Mutating an antibody Fv against a Verrucomicrobium heavy-metal-associated domain

The target is a heavy-metal-associated domain-containing protein from Verrucomicrobium: MKRFAQSLSLLLAAASLPLLGADPVAKGTEYTATVSGIVCASCKAHVTEALKKLPGVTAVEVTKGAEANTQKVTFAASTDTLTKQDAVNALGESASQYQILSLDKTAK

The starting Fv, with its heavy (H:) and light (L:) chains each numbered sequentially, is: VH: QVQLQQSGTELMRPGASVKISCKAFGYTFTDYAMNWMKQRPGQGLDWIGYIFTNTGRSTNNRKFKGKATLTVDRSSSTAYMELSSLTSEDSAVYYCARFDYDDLSFDYWGQGTLVTVSA VL: DIVLTQSPTYLAVSLGQRATISCRASESLLFEDDNYLHWYQQKPGQPPKLLIYRATNLESGIPARFSGSGSRTDFTLTINPVETDDVATYYCQQSYKLPSTFGSGTKLEIK

Predicted complex (target, then binder):
């Protein structure tokens, strides 16, 4: 089981546990992005750091995507209004290497 | 049962171009990126670049920008590398290798293609 | 670029003994709990073959006498016991960041 799976389980179990930082919404809204261009370990780090700029995002998991040559990137945010363009903007200059193919809510 | 079969030995003159092929067997070609490596006699391995076999997008090591061009033909499950403006420094064995997205390793390699550029 | 320094360049080991090959990275290869350092075996006239991925994981079909250890910048490939089939050159490779890079190799011989 990968780190994020353990972190995600901790987040699910920690619906009653506080996170670092004063986030009033313990659960947040879960999102799943499909991303291409993650071909190195530091590539994963670049994407995760960029997405943490989004409101309330403190943990980002990168796992194998359903589509060939893609990765599934999951995170919880403090708002339910994030769009694909918001994720692209968070990548900034990195958006030329890491393509956000889709962004969907995974939990209500 | 996964196999990568490369084209045969190339004997080339300076200034010419050469195109090497790497045909994939035993797996879905578009599910894995293809990487290329250079190995000169008595020297280690240099990573040339990769190509996403589903889209044809590629990235080269800056050391090989302008030297190597990576392409694919999805209908034949074949990746290609073209080396341009050949010099004696391009004399090497060239390998294709399949990229494992989970482990970020090169799990299967082609048999190699010897390119000799005579001075 | 990440430089991988292998030692020794040449290694002569008696049959049945232990061979130990070192790879040192110029930067940490650790991301989360995994080190993105891989080991390959290359016999004369053959392509490299993956032995160990992510520092410690044995590739399917590779004999258990091969093992990998280490973390961050210091990594070791161990062959125990050494057999005649192990005469080859061994390379470490990192996929921590682009460009991917290889060590200069360690040639194993039977003495």

All structures and effects on binding described here are predicted by computation, and none has been measured.

L:F31L ranks about the same as the starting design and is not kept. In CDR-L1, the phenylalanine rests against the target's helical residues A41, K44 and A45. The smaller leucine reaches only A41 and K44, suggesting that the A45 contact adds little.

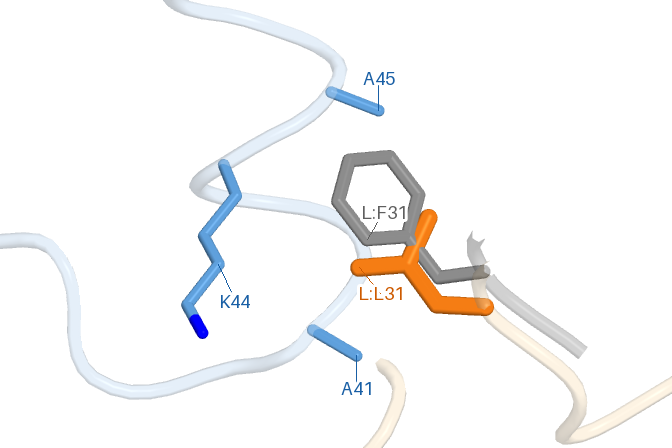
L:F31L beside target A41, K44 and A45, with the old side chain gray, the new one orange and the target blue. These views use one predicted model apiece and draw its polar contacts as dashes; some don't hold up in repeat predictions, and the text doesn't count them.

L:R54Q leaves the ranking essentially unchanged and is set aside. Neither side chain at this CDR-L2 position holds a lasting contact with the target.

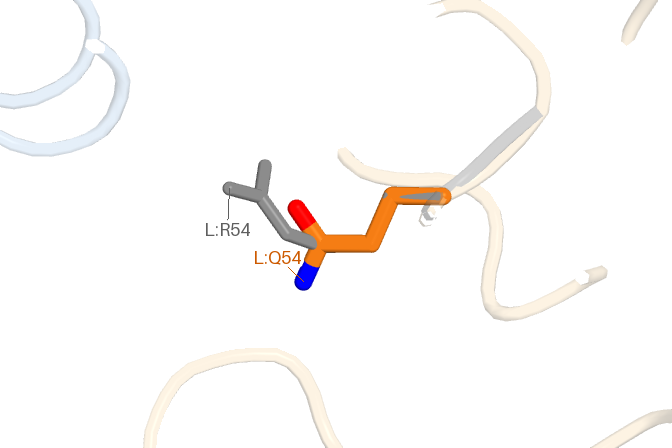
L:R54Q, with the old binder laid onto the new pose and no target residue close enough to draw.

H:Y101R+L:F31Y outperforms the start in silico and becomes the best design so far. In CDR-H3, H:Y101 lies against target N69 and hydrogen-bonds to it. The arginine instead runs alongside target K64, despite their like charges, and bonds to the backbone of G65 and T70. Its long reach and multiple donors suit a loop with exposed carbonyls. L:Y31 keeps the phenylalanine's helix contacts. Elsewhere, H:D102 gains a salt bridge to K64 and H:R57 bonds to the target's S96 backbone. This mutant alone cannot separate the two mutations.

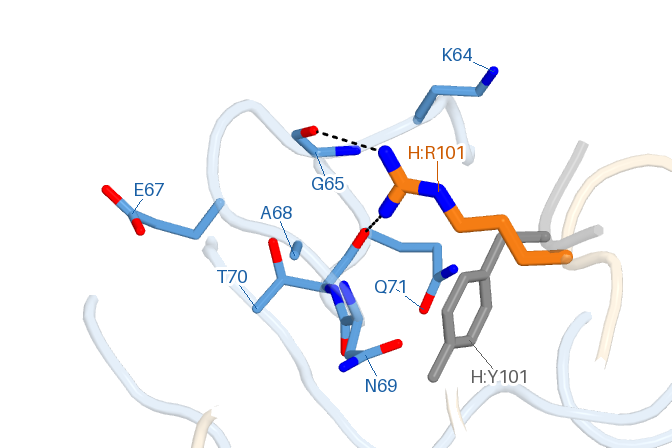
H:Y101R among target K64, G65, N69, T70 and their neighbours.

H:N54L+L:Y36V ranks far worse than the best design so far and is discarded. H:N54, in CDR-H2, hydrogen-bonds to target N69 and the A68 backbone, while L:Y36, in CDR-L1, sits against A41. Leucine cannot make those bonds and valine has less reach than tyrosine, but the mutant cannot be placed reliably on the target, so the cause is uncertain.

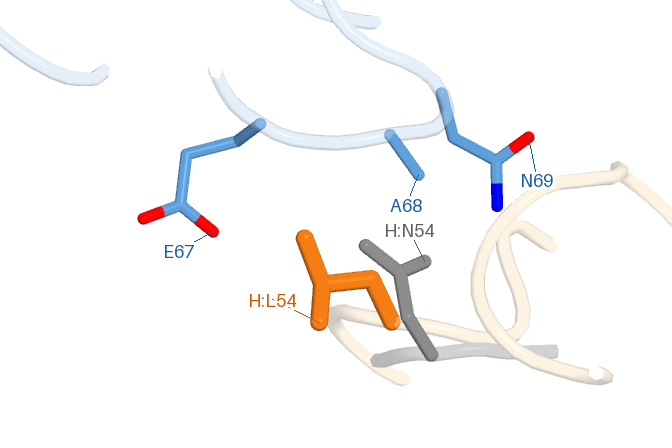
H:N54L near target E67, A68 and N69.

With L:Y31F, the modelled interaction holds level, and the tyrosine stays. Both rings cover target A41, K44 and A45. Since this reversion costs nothing evident, the earlier gain most likely belongs to H:Y101R.

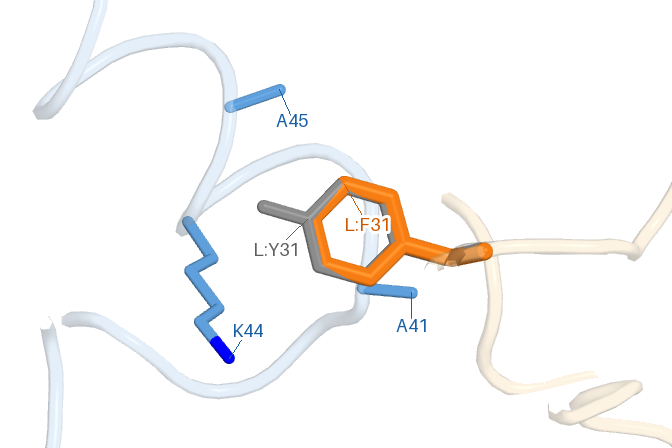
L:Y31F beside target A41, K44 and A45, with the old binder laid onto the new pose.

H:Y50R+H:D102Y underperforms in silico and is dropped. In CDR-H2, arginine still meets target V39, but sets a charge beside a hydrophobic side chain. In CDR-H3, tyrosine trades the K64 salt bridge for a glancing contact. The bonds from H:R57 to S96 and from H:R101 to T70 also disappear. Either mutation could be responsible.

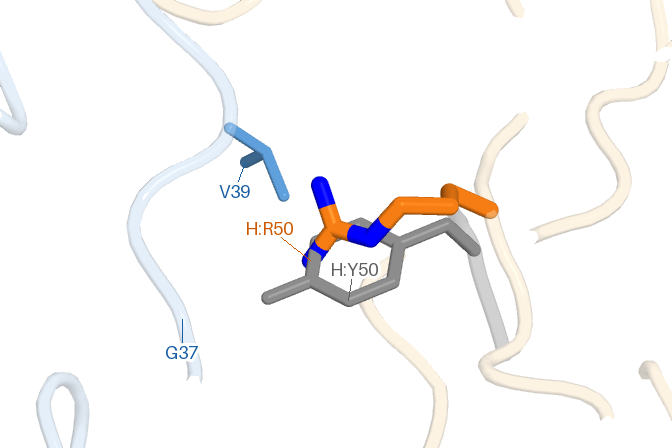
H:Y50R next to target G37 and V39.

With H:R57F+L:Y31W, the modelled interaction gets weaker, so neither is kept. H:R57, in CDR-H2, bonds to the backbone of target S96 and Q97 and leans on Q99, whereas phenylalanine only grazes Q99. The tryptophan covers the same helix residues as the tyrosine. A bulky ring may fit poorly at either site.

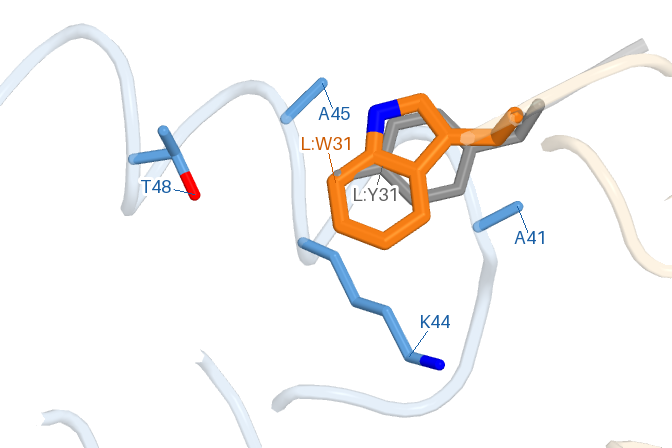
L:Y31W beside target A41, K44, A45 and T48.

H:Y32H ranks level with the best design so far and is not adopted. Either ring at this CDR-H1 position only brushes target N69, so little changes at the interface.

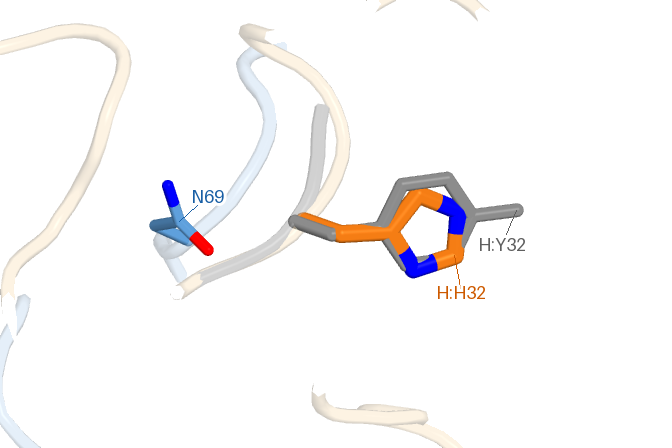
H:Y32H near target N69.

H:D31R makes no appreciable difference in silico, and the aspartate stays. This CDR-H1 residue goes from skimming target A68 and N69 to resting on A68, with no evident benefit from the closer contact or the reversed charge.

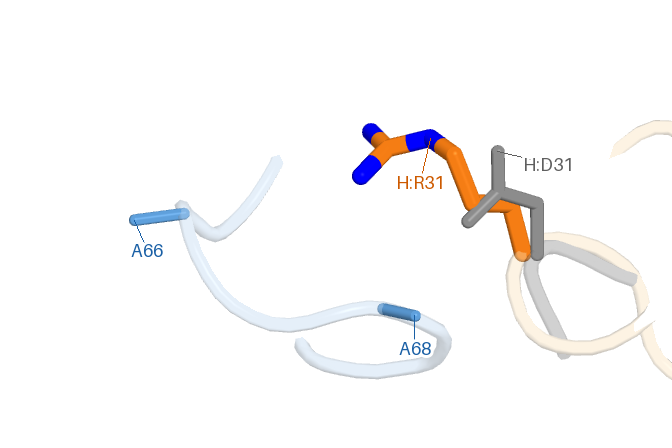
H:D31R near target A66 and A68.

H:L104F strengthens the modelled interaction and is carried forward. The CDR-H3 leucine touches target C40 and A41, while phenylalanine spans V39, C40 and K44. The broader ring probably fills the space where the target's loop meets its helix more completely. L:Y36 also regains a hydrogen bond to K44, and H:D102 settles against K64.

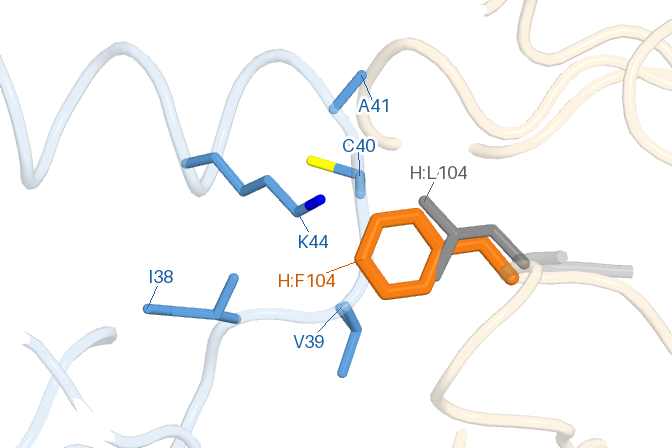
H:L104F among target I38, V39, C40, A41 and K44.

H:D102S ranks better and joins the best design so far. Serine gives up the salt bridge to target K64 and scarcely reaches that residue, but neighbouring H:R101 gains contact with N69 and a bond from its own backbone to Q71. A small, neutral residue may let CDR-H3 seat the arginine better, which appears to be worth more than the charge pair.

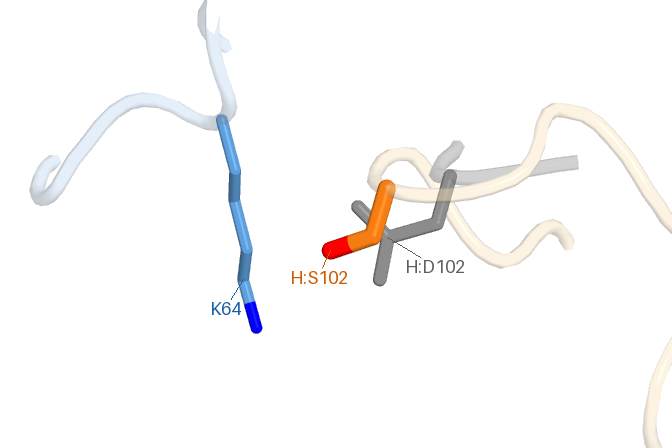
H:D102S beside target K64.

H:N54M+H:F104D underperforms badly in silico and is rejected. Methionine removes the amide that bonds to target N69, and aspartate puts a charge in place of the ring lying against V39, C40, K44 and Q71. Both are plausible penalties, but no dependable bound arrangement emerges to show the new contacts.

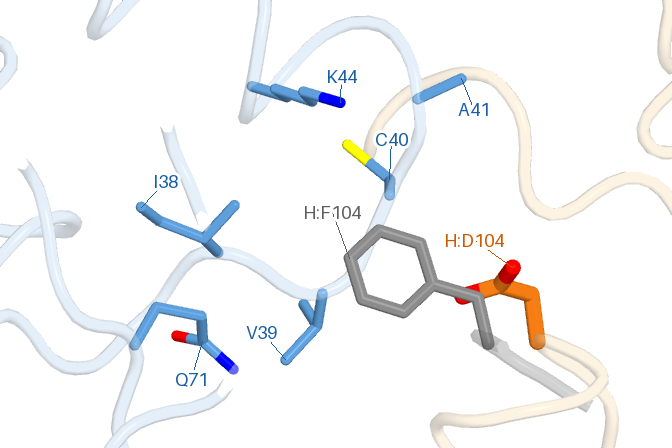
H:F104D among target I38, V39, C40, A41, K44 and Q71.

H:R57Y+L:K97W ranks worse and is not retained. Tyrosine loses the arginine's hydrogen bonds to target Q99 and the S96 backbone, keeping only a faint contact with S96. In CDR-L3, tryptophan stays at the fringe of C40 and S42, as lysine does. Both mutants with an aromatic residue at H:57 lose ground, though each also carries a new tryptophan.

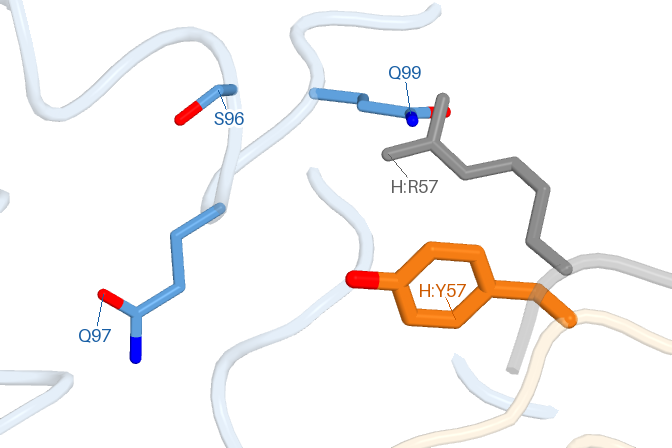
H:R57Y near target S96, Q97 and Q99.

With H:F52A, the modelled interaction gets much weaker, and the phenylalanine stays. This CDR-H2 ring lies across target G37, V39 and N69, bridging two loops, while alanine keeps only N69. As the sole mutation, it points to hydrophobic cover over G37 and V39 as a major contribution.

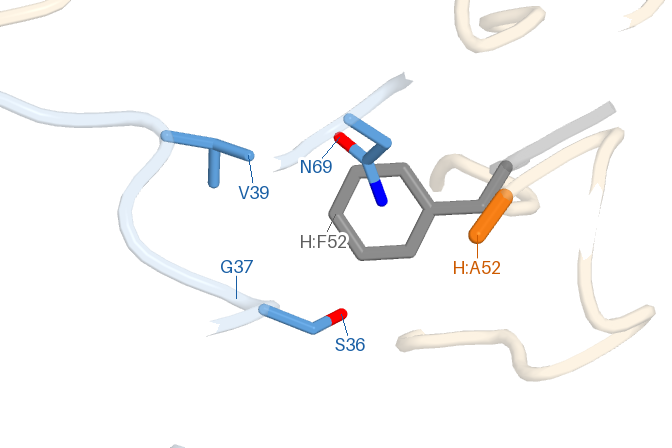
H:F52A beside target S36, G37, V39 and N69.

H:R57S+L:E32G performs about the same in silico and is not taken up. Serine loses the arginine's contacts with target S96 and Q99, and L:32 in CDR-L1 has no stable contact before or after. Unless the glycine compensates, those bonds are dispensable. The earlier setbacks involving H:57 then more likely reflect aromatic bulk or the accompanying mutations.

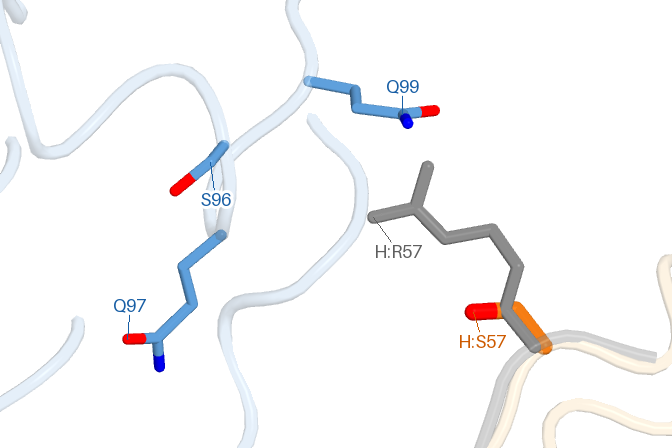
H:R57S near target S96, Q97 and Q99.

L:Y36L ranks far worse, so the tyrosine remains. Leucine preserves the contact with target A41 but cannot hydrogen-bond to K44. Hydrophobic contact alone seems insufficient here, although the mutation removes both ring and hydroxyl and cannot tell their roles apart.

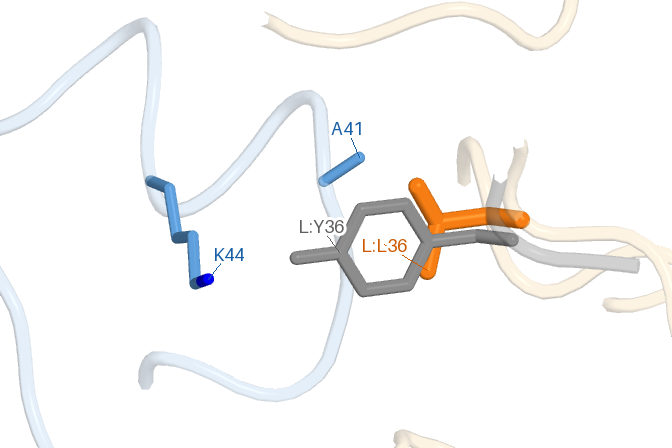
L:Y36L beside target A41 and K44.

H:F104I+L:Y36S greatly weakens the modelled interaction and is discarded. Isoleucine touches only target A41, in place of V39, C40, K44 and Q71. Serine hardly reaches A41 and makes no bond to K44, despite its hydroxyl. H:R101 also loses its N69 contact and Q71 bond, so removing the two rings may unsettle CDR-H3 more widely.

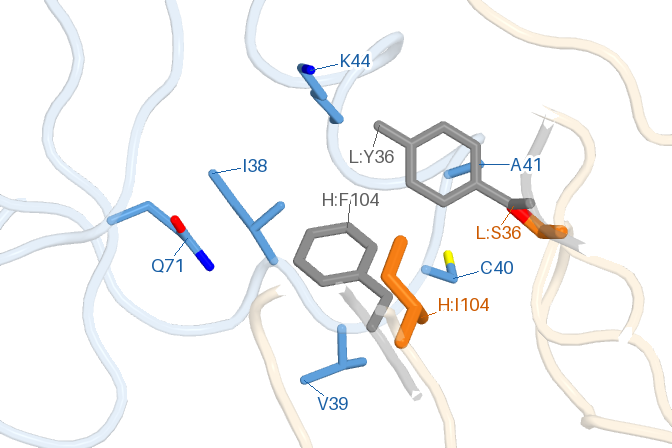
H:F104I+L:Y36S among target I38, V39, C40, A41, K44 and Q71.

H:R101Y+H:S102T underperforms by a wide margin in silico and is not kept. The arginine lies against target K64 and N69, bonds to the backbone of G65, E67 and T70, and engages Q71 through its own backbone. Tyrosine merely skirts these residues. Threonine, like serine, has little contact with K64, so losing the arginine is the likelier cause, though it is not isolated here.

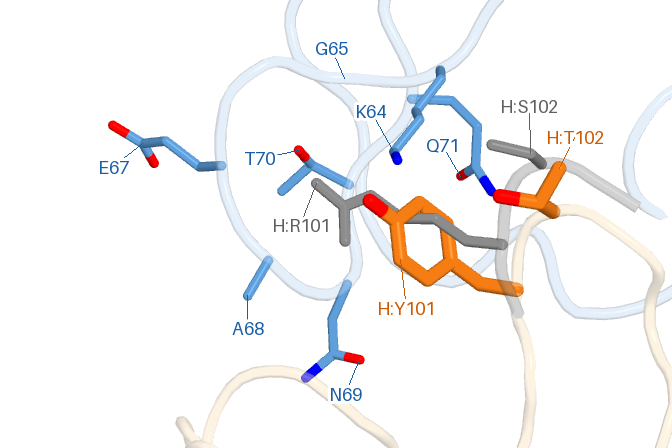
H:R101Y+H:S102T among target K64, G65, E67, A68, N69, T70 and Q71.

The best design overall is H:Y101R+H:D102S+H:L104F+L:F31Y, which ranks far better than the start and has a confidently predicted interface: VH: QVQLQQSGTELMRPGASVKISCKAFGYTFTDYAMNWMKQRPGQGLDWIGYIFTNTGRSTNNRKFKGKATLTVDRSSSTAYMELSSLTSEDSAVYYCARFDRSDFSFDYWGQGTLVTVSA VL: DIVLTQSPTYLAVSLGQRATISCRASESLLYEDDNYLHWYQQKPGQPPKLLIYRATNLESGIPARFSGSGSRTDFTLTINPVETDDVATYYCQQSYKLPSTFGSGTKLEIK

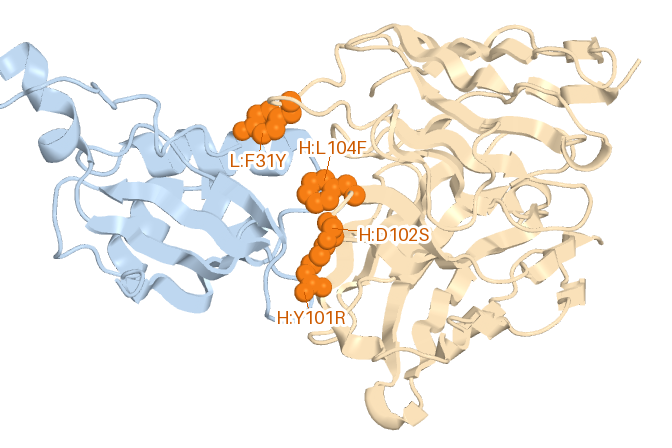
The whole final complex, with the target pale blue, the binder pale orange and the side chains that differ from the start as orange spheres.

The predictions favor a binder that covers the target's G37 to K44 stretch with aromatic rings and meets its K64 to Q71 stretch with hydrogen bonds. The best-supported choices are phenylalanine at H:52 and H:104, tyrosine at L:36 to reach K44, and arginine at H:101 for the loop backbone, with a small serine beside it at H:102. H:N54 at target N69 and H:Y50 at V39 look worth keeping, though they are changed only in double mutants. The V39 contacts of H:F99 and L:L98 are untested, as are the backbone bonds from L:S95 and L:Y96 to the helix beginning at A41.

The predictions tolerate the changes tried at H:31, H:32 and L:54, leucine, phenylalanine or tyrosine at L:31, and apparently serine at H:57. They argue against shrinking the central rings or preserving the K64 salt bridge for its own sake. More tentatively, they disfavor charges next to V39 and extra aromatic bulk at the edge of the interface.